# Designing a minibinder against prefoldin subunit 6

Target, prefoldin subunit 6 from Venturiales (possibly one domain of it): MSDPQKQLQALSDAYTDLQNDLTTLITKRRTLSSQLTESTSVQTTLSPLPPKNQIYKLVGPVLLKQDKADATMSVDARVKFIEGRISEVETQIADTQAKMEGVRGEIIQLQSRMEQPQGAGKGVKA

Starting minibinder, 71 residues: GRRRTRTVTLRFPASGPRPYEARPPAADKQPIPVFNLSLAPPIIILPPNAESARARRDGDEYELTVVVRLD

The site combined a target strand (Gln54 to Val59), its flanking loops and nearby helical residues, including Gln35, Glu38, Val42 and Thr45. The binder's fourth strand and the loop before it paired with that strand through backbone hydrogen bonds from Pro42, Ile44 and Leu46. Binder residues 35 to 39 lay against the helices, while its Phe12, Ala55 and Tyr62 gathered around target Leu58.

All structures and binding outcomes here were computed, not measured. Each step was compared with the current lead, initially the starting design, and its swaps were carried forward only where stated.

## Step 1: Ile44Met + Ala55Phe

Introducing Ile44Met + Ala55Phe was predicted to impair binding. Binder Ile44 had bonded to the backbone of target Tyr56 and rested against Leu58, while binder Ala55, in the fifth strand, met target Leu58 and Leu63. The variant could not be placed reliably. A flexible methionine and a bulky phenylalanine may have disturbed this shared hydrophobic patch, but their effects could not be separated.

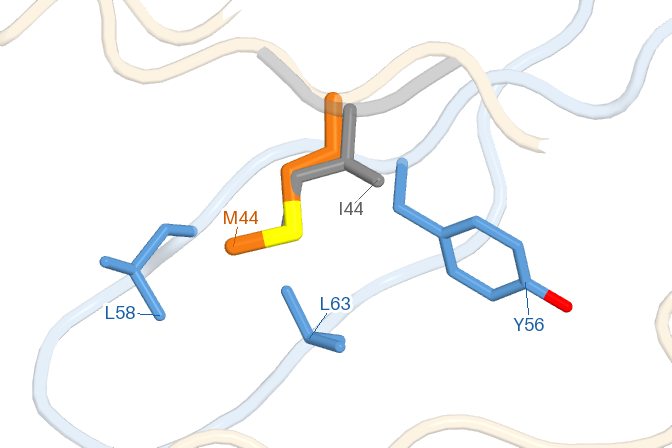
Ile44Met beside target Tyr56, Leu58 and Leu63, with the old side chain gray, the new one orange and target residues blue. Only one of the repeated predictions is pictured each time, with dashes for its possible hydrogen bonds; the description keeps to bonds found in a majority of the models.

## Step 2: Pro13Lys

Carrying Pro13Lys, the binder was predicted to bind about as well as the current lead. Neither residue at this first-strand position made steady contact with the target, which may explain why the added charge mattered little.

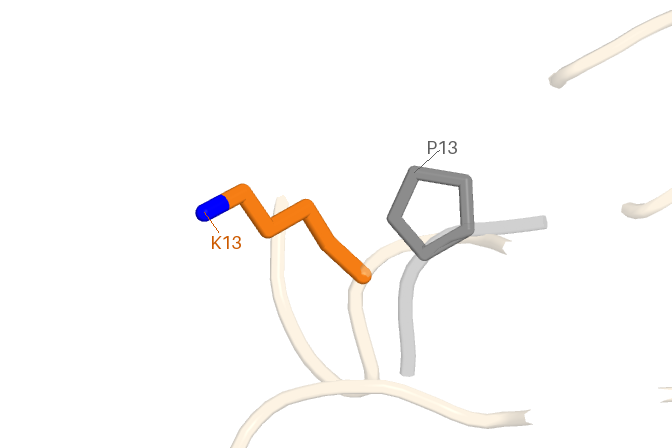
Pro13Lys, with no target residue close enough to draw.

## Step 3: Leu46Tyr

With Leu46Tyr, predicted binding suffered greatly. Binder Leu46 had made backbone hydrogen bonds to target Asn53 and Gln54 and laid its side chain against Tyr56. With tyrosine, no dependable binding arrangement emerged. Its larger, flatter side chain probably fitted poorly where leucine had supported the strand pairing.

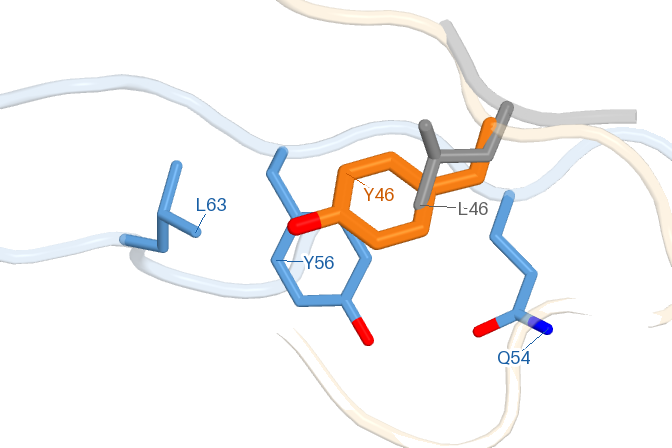
Leu46Tyr near target Gln54, Tyr56 and Leu63.

## Step 4: Ile44Tyr

In this binder, Ile44Tyr weakened modelled binding. The binder's position on the target became uncertain, leaving no new contacts to compare with those of isoleucine at target Tyr56 and Leu58. Isoleucine is compact and favors strands, and it plausibly suited this spot better than a large ring with a polar tip.

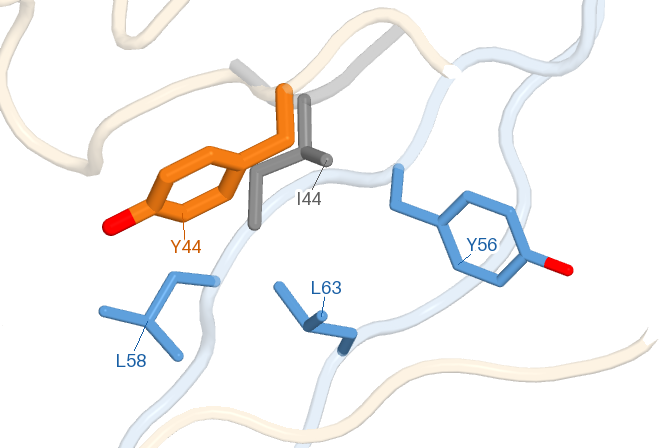
Ile44Tyr near target Tyr56, Leu58 and Leu63.

## Step 5: Lys29Gly

Carrying Lys29Gly, the binder was expected to bind more strongly than the current lead. This loop position had no steady target contact before or after, so the contacts did not explain the gain. Glycine may have allowed a more favorable loop shape. The swap was kept, and this design became the current lead.

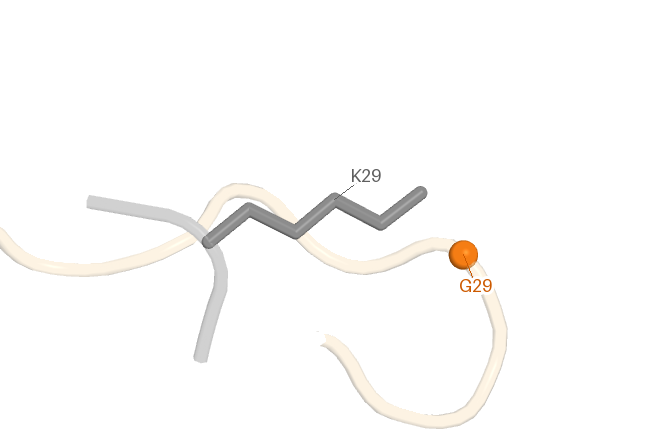
Lys29Gly, with the old binder laid onto the new pose and no target residue close enough to draw.

## Step 6: Pro42Trp + Tyr62Val

For Pro42Trp + Tyr62Val, computed binding fell sharply. Binder Pro42 had contacted target Leu58 through both a backbone hydrogen bond and its ring. In the sixth strand, binder Tyr62 had touched target Leu58 and Gly60 and hydrogen-bonded to the Gly60 backbone. The variant had no trustworthy placement. Tryptophan added bulk, and valine removed both reach and a hydroxyl, so either could have contributed.

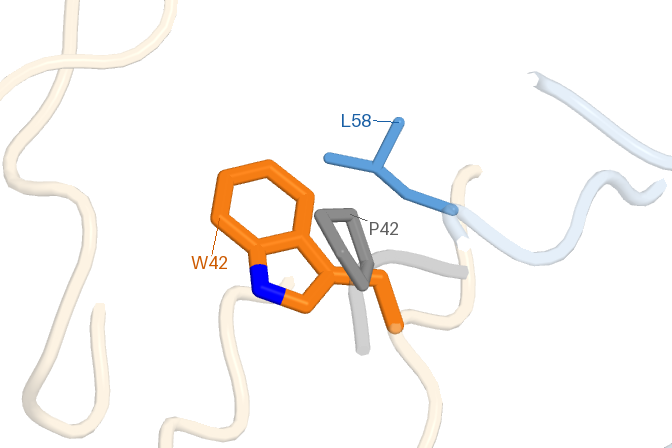
Pro42Trp beside target Leu58.

## Step 7: Leu46Asn

Introducing Leu46Asn severely impaired predicted binding, and the model gave no convincing complex. Asparagine is close to leucine in size but polar, making it a poor substitute against the ring of target Tyr56. Together with the tyrosine result, this suggested that binder position 46 depended on both shape and hydrophobic character.

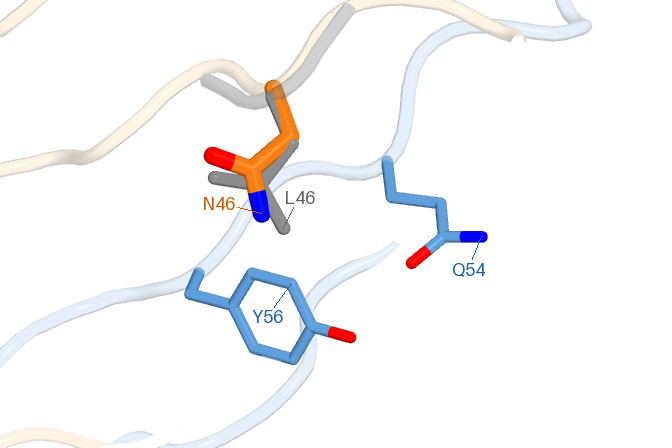
Leu46Asn near target Gln54 and Tyr56.

## Step 8: Ile45Ala + Pro48Ala

With Ile45Ala + Pro48Ala, the design was predicted to be a weaker binder than the current lead. In the fourth strand, Ile45 had pressed against target Leu49, whereas alanine only grazed Leu49 and residues 53 to 55. In the following loop, Ala48 kept proline's contact with target Lys52 but not with Asn53.

Binder Leu46 also lost its hydrogen bond to target Asn53, although binder Leu37 gained a contact with target Arg78. The smaller side chains probably loosened this end of the interface, in unknown shares.

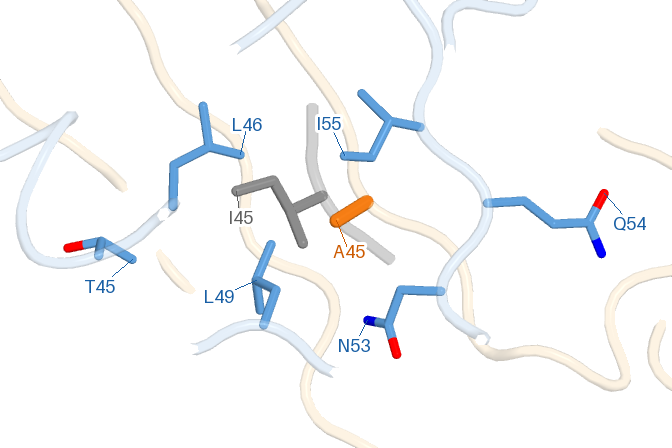
Ile45Ala among target Thr45, Leu46, Leu49, Asn53, Gln54 and Ile55.

## Step 9: Leu46Ile

As for Leu46Ile, modelled binding suffered. Isoleucine preserved the backbone hydrogen bonds and the contact with target Tyr56, and also leaned on Gln54. Elsewhere, binder Ile45 reached the target's own Leu46, while binder Pro41 lost target Lys57. These changes offered no clear explanation, but moving the branch closer to the backbone may have altered the fit. Even leucine's isomer did not replace it.

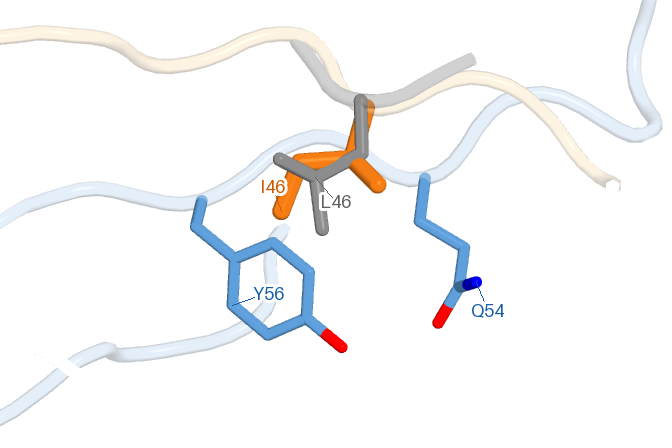
Leu46Ile near target Gln54 and Tyr56.

## Step 10: Ile45Tyr

Placed in this binder, Ile45Tyr caused a large drop in predicted binding. Isoleucine had sat against target Leu49, and with tyrosine the binder could not be positioned with any certainty. The space between the target's helix and strand may have been too tight for the ring. A medium-sized hydrophobic residue seemed the best match, consistent with the earlier pair containing alanine.

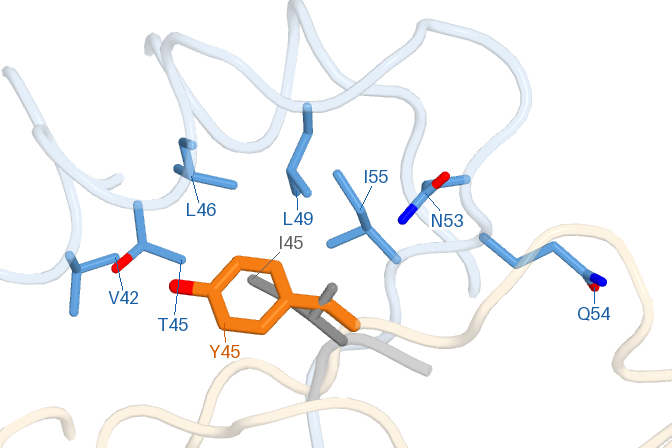
Ile45Tyr among target Val42, Thr45, Leu46, Leu49 and Ile55.

## Step 11: Ile44Phe + Tyr62Gln

Carrying Ile44Phe + Tyr62Gln, the binder was expected to bind less well than the current lead. Phe44 kept the backbone bond to target Tyr56 and spread its side chain across Tyr56, Leu58 and Leu63. Gln62 still met target Leu58 but lost tyrosine's contact and hydrogen bond with Gly60.

Binder Phe12 also came away from target Leu58, while binder Leu39 gained target Ile82. Crowding around Leu58 or the missing Gly60 bond could have outweighed the wider contact, but neither swap was isolated.

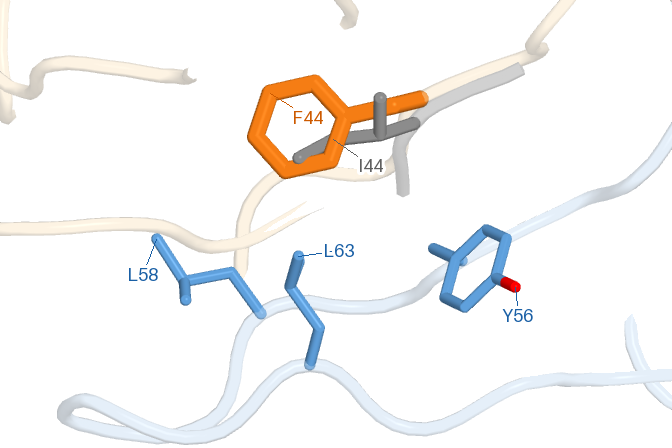
Ile44Phe near target Tyr56, Leu58 and Leu63.

## Step 12: Pro41Asn + Ala50Pro

With Pro41Asn + Ala50Pro, predicted binding declined steeply. In the loops on either side of the fourth strand, binder Pro41 had rested on target Lys57 and binder Ala50 had brushed target Gln54. No reliable complex was obtained for the variant. Removing one proline and adding another could have reshaped either approach to the pairing strand.

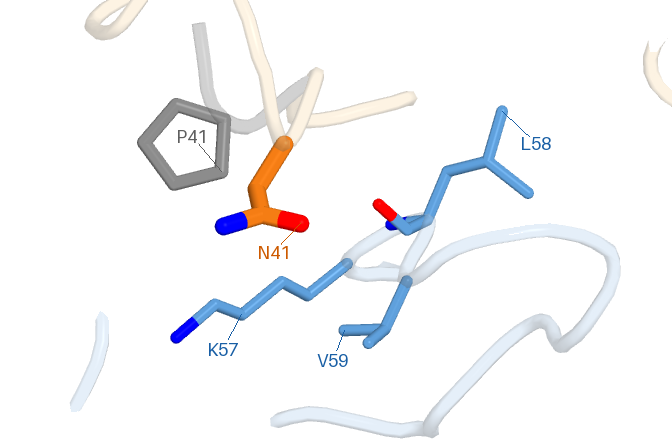
Pro41Asn near target Lys57, Leu58 and Val59.

## Step 13: Phe12Tyr

Introducing Phe12Tyr impaired computed binding. Both rings, extending from the binder's first strand, contacted target Leu58, and binder Ile45 gained a contact with target Leu46. The contacts did not account for the loss, though the added hydroxyl may have been costly in these hydrophobic surroundings.

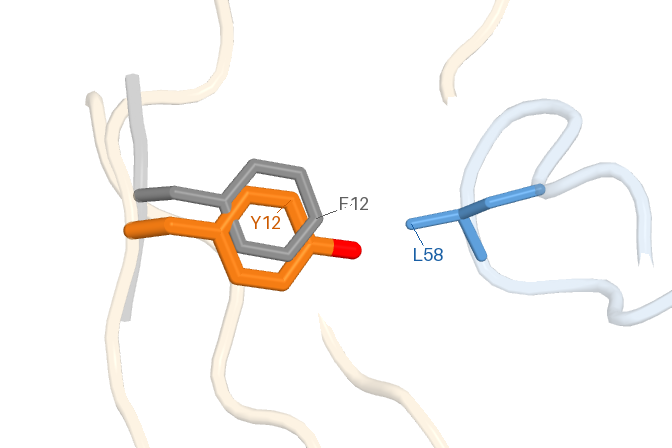
Phe12Tyr beside target Leu58.

## Step 14: Asn36Glu + Leu39Met

Carrying Asn36Glu + Leu39Met, the binder was predicted to be weaker than the current lead. In the loop facing the helices, Asn36 had made no steady contact, whereas Glu36 just reached target Glu38. Binder Leu39 had lightly touched target Gln35 and Arg78, and methionine retained only the Arg78 contact. Repulsion between the glutamates was plausible, but so was a poorer fit at position 39.

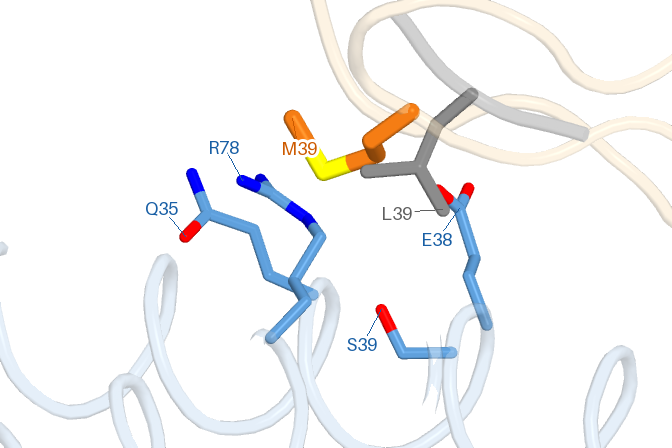
Leu39Met near target Gln35, Glu38, Ser39 and Arg78.

## Step 15: Pro42Trp

For Pro42Trp alone, modelled binding suffered. Tryptophan kept the backbone hydrogen bond to target Leu58 but lost proline's snug side-chain contact with it. Binder Pro41 also lost target Lys57, while binder Ile45 gained target Leu46. Proline's small, rigid ring probably both covered Leu58 and shaped the loop. The loss was smaller than in step 6, suggesting that Tyr62Val had added to the damage there.

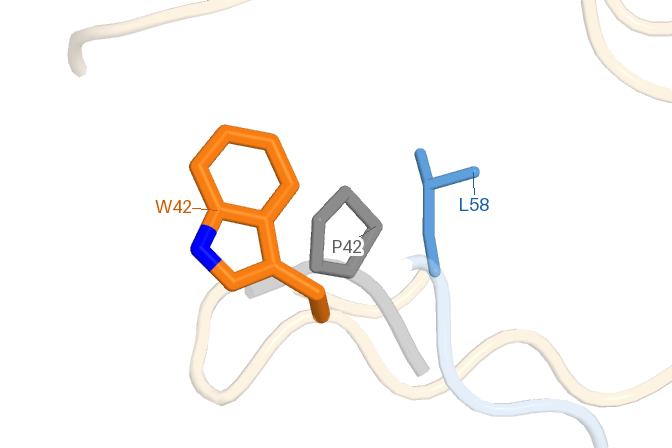
Pro42Trp next to target Leu58.

## Step 16: Gly1Ser + Pro33Arg

When introduced together, Gly1Ser + Pro33Arg improved predicted binding. The binder's first residue had no steady target contact either way. In its third strand, Arg33 reached target Thr45, with which proline had made no steady contact, and binder Ser38 gained a contact with target Gln35. Arginine's long side chain offered a plausible explanation, although it was not tested alone. Both swaps were carried into the new current lead.

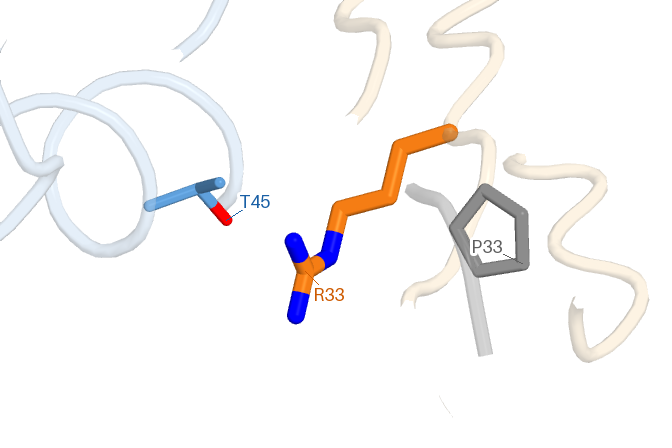
Pro33Arg beside target Thr45, with the old binder laid onto the new pose.

## Step 17: Pro41Ile + Pro48Glu

With Pro41Ile + Pro48Glu, the binder was expected to be far weaker than the current lead. Ile41 kept proline's contacts with target Lys57 and Val59 and added Leu58. Glu48 stayed against target Lys52, without an evident salt bridge, and lost Asn53.

Farther away, binder Arg33 lost target Thr45 and binder Phe35 lost target Ser41. Removing both prolines may have relaxed the loops and shifted the binder along the helix, though neither swap could be blamed individually.

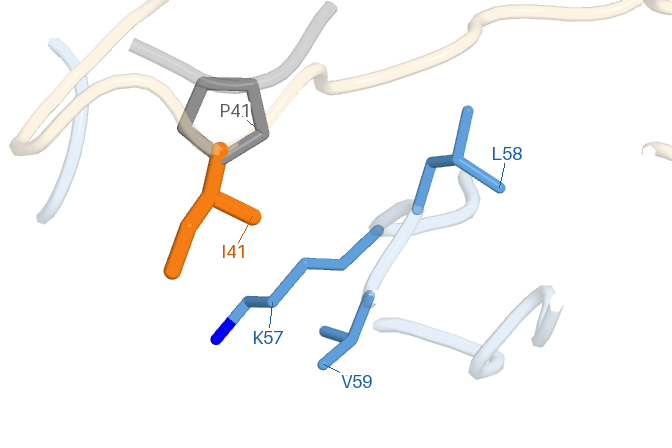
Pro41Ile near target Lys57, Leu58 and Val59.

## Step 18: Asn36Pro

With Asn36Pro, computed binding improved. Both residues only skimmed target Glu38, and the contact changes lay elsewhere. Binder Gln30 gained a hydrogen bond to target Asn53, and binder Ile43 took over the contact with target Lys57 from Pro41. Binder Ala55 lost target Leu63. Proline may have helped indirectly, by stiffening the loop after Phe35. The swap was kept.

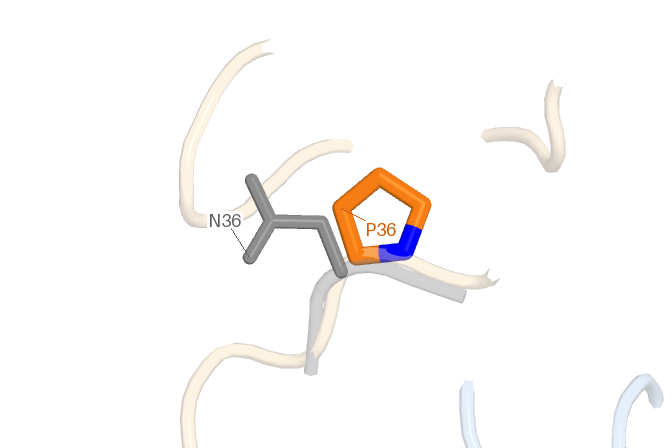
Asn36Pro, with no target residue close enough to draw.

## The final design

The best design overall carried Gly1Ser + Lys29Gly + Pro33Arg + Asn36Pro. It was predicted to bind far better than the starting design, and its interface was modelled with confidence.

Final sequence: SRRRTRTVTLRFPASGPRPYEARPPAADGQPIRVFPLSLAPPIIILPPNAESARARRDGDEYELTVVVRLD

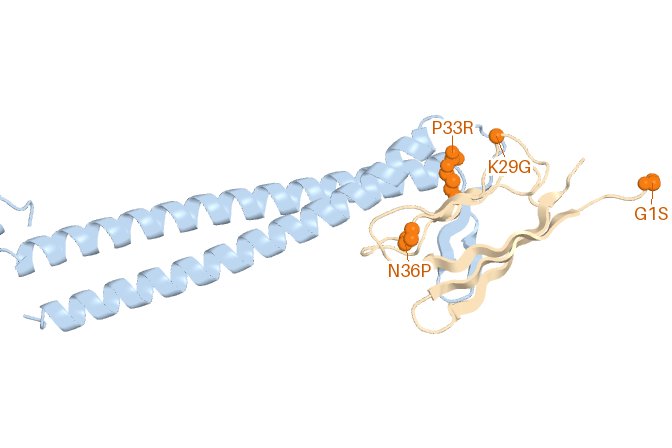
The final complex, with the target pale blue, the binder pale orange and side chains that differ from the start as orange spheres.

## What this target wants from a binder

The predictions favored preserving the backbone pairing of binder Pro42, Ile44 and Leu46 with target Leu58, Tyr56 and Gln54. Along that strand they favored medium-sized aliphatic side chains: isoleucine at 44 against target Leu58, isoleucine at 45 against target Leu49, and specifically leucine at 46 against target Tyr56. Tyrosine fared poorly at all three positions, as did asparagine and isoleucine at 46.

Around target Leu58, they favored the binder's compact Pro42 and nonpolar Phe12 over larger or more polar rings. Keeping binder Tyr62, Pro41 and Pro48 also looked preferable, although these were changed only in pairs. On the helical side, binder Phe35, Leu37 and Leu39 supplied hydrophobic contact, and Ser38 hydrogen-bonded to target Glu38. An acidic residue near that glutamate was a possible liability.

The predicted gains came from positions with little or no initial target contact: glycine at 29, proline at 36, and arginine at 33 together with serine at 1. Arg33's contact with target Thr45 was not among those of the final model, so its role remained uncertain. Overall, the predictions favored adjusting the binder around its interface while avoiding extra bulk or polarity in the hydrophobic center.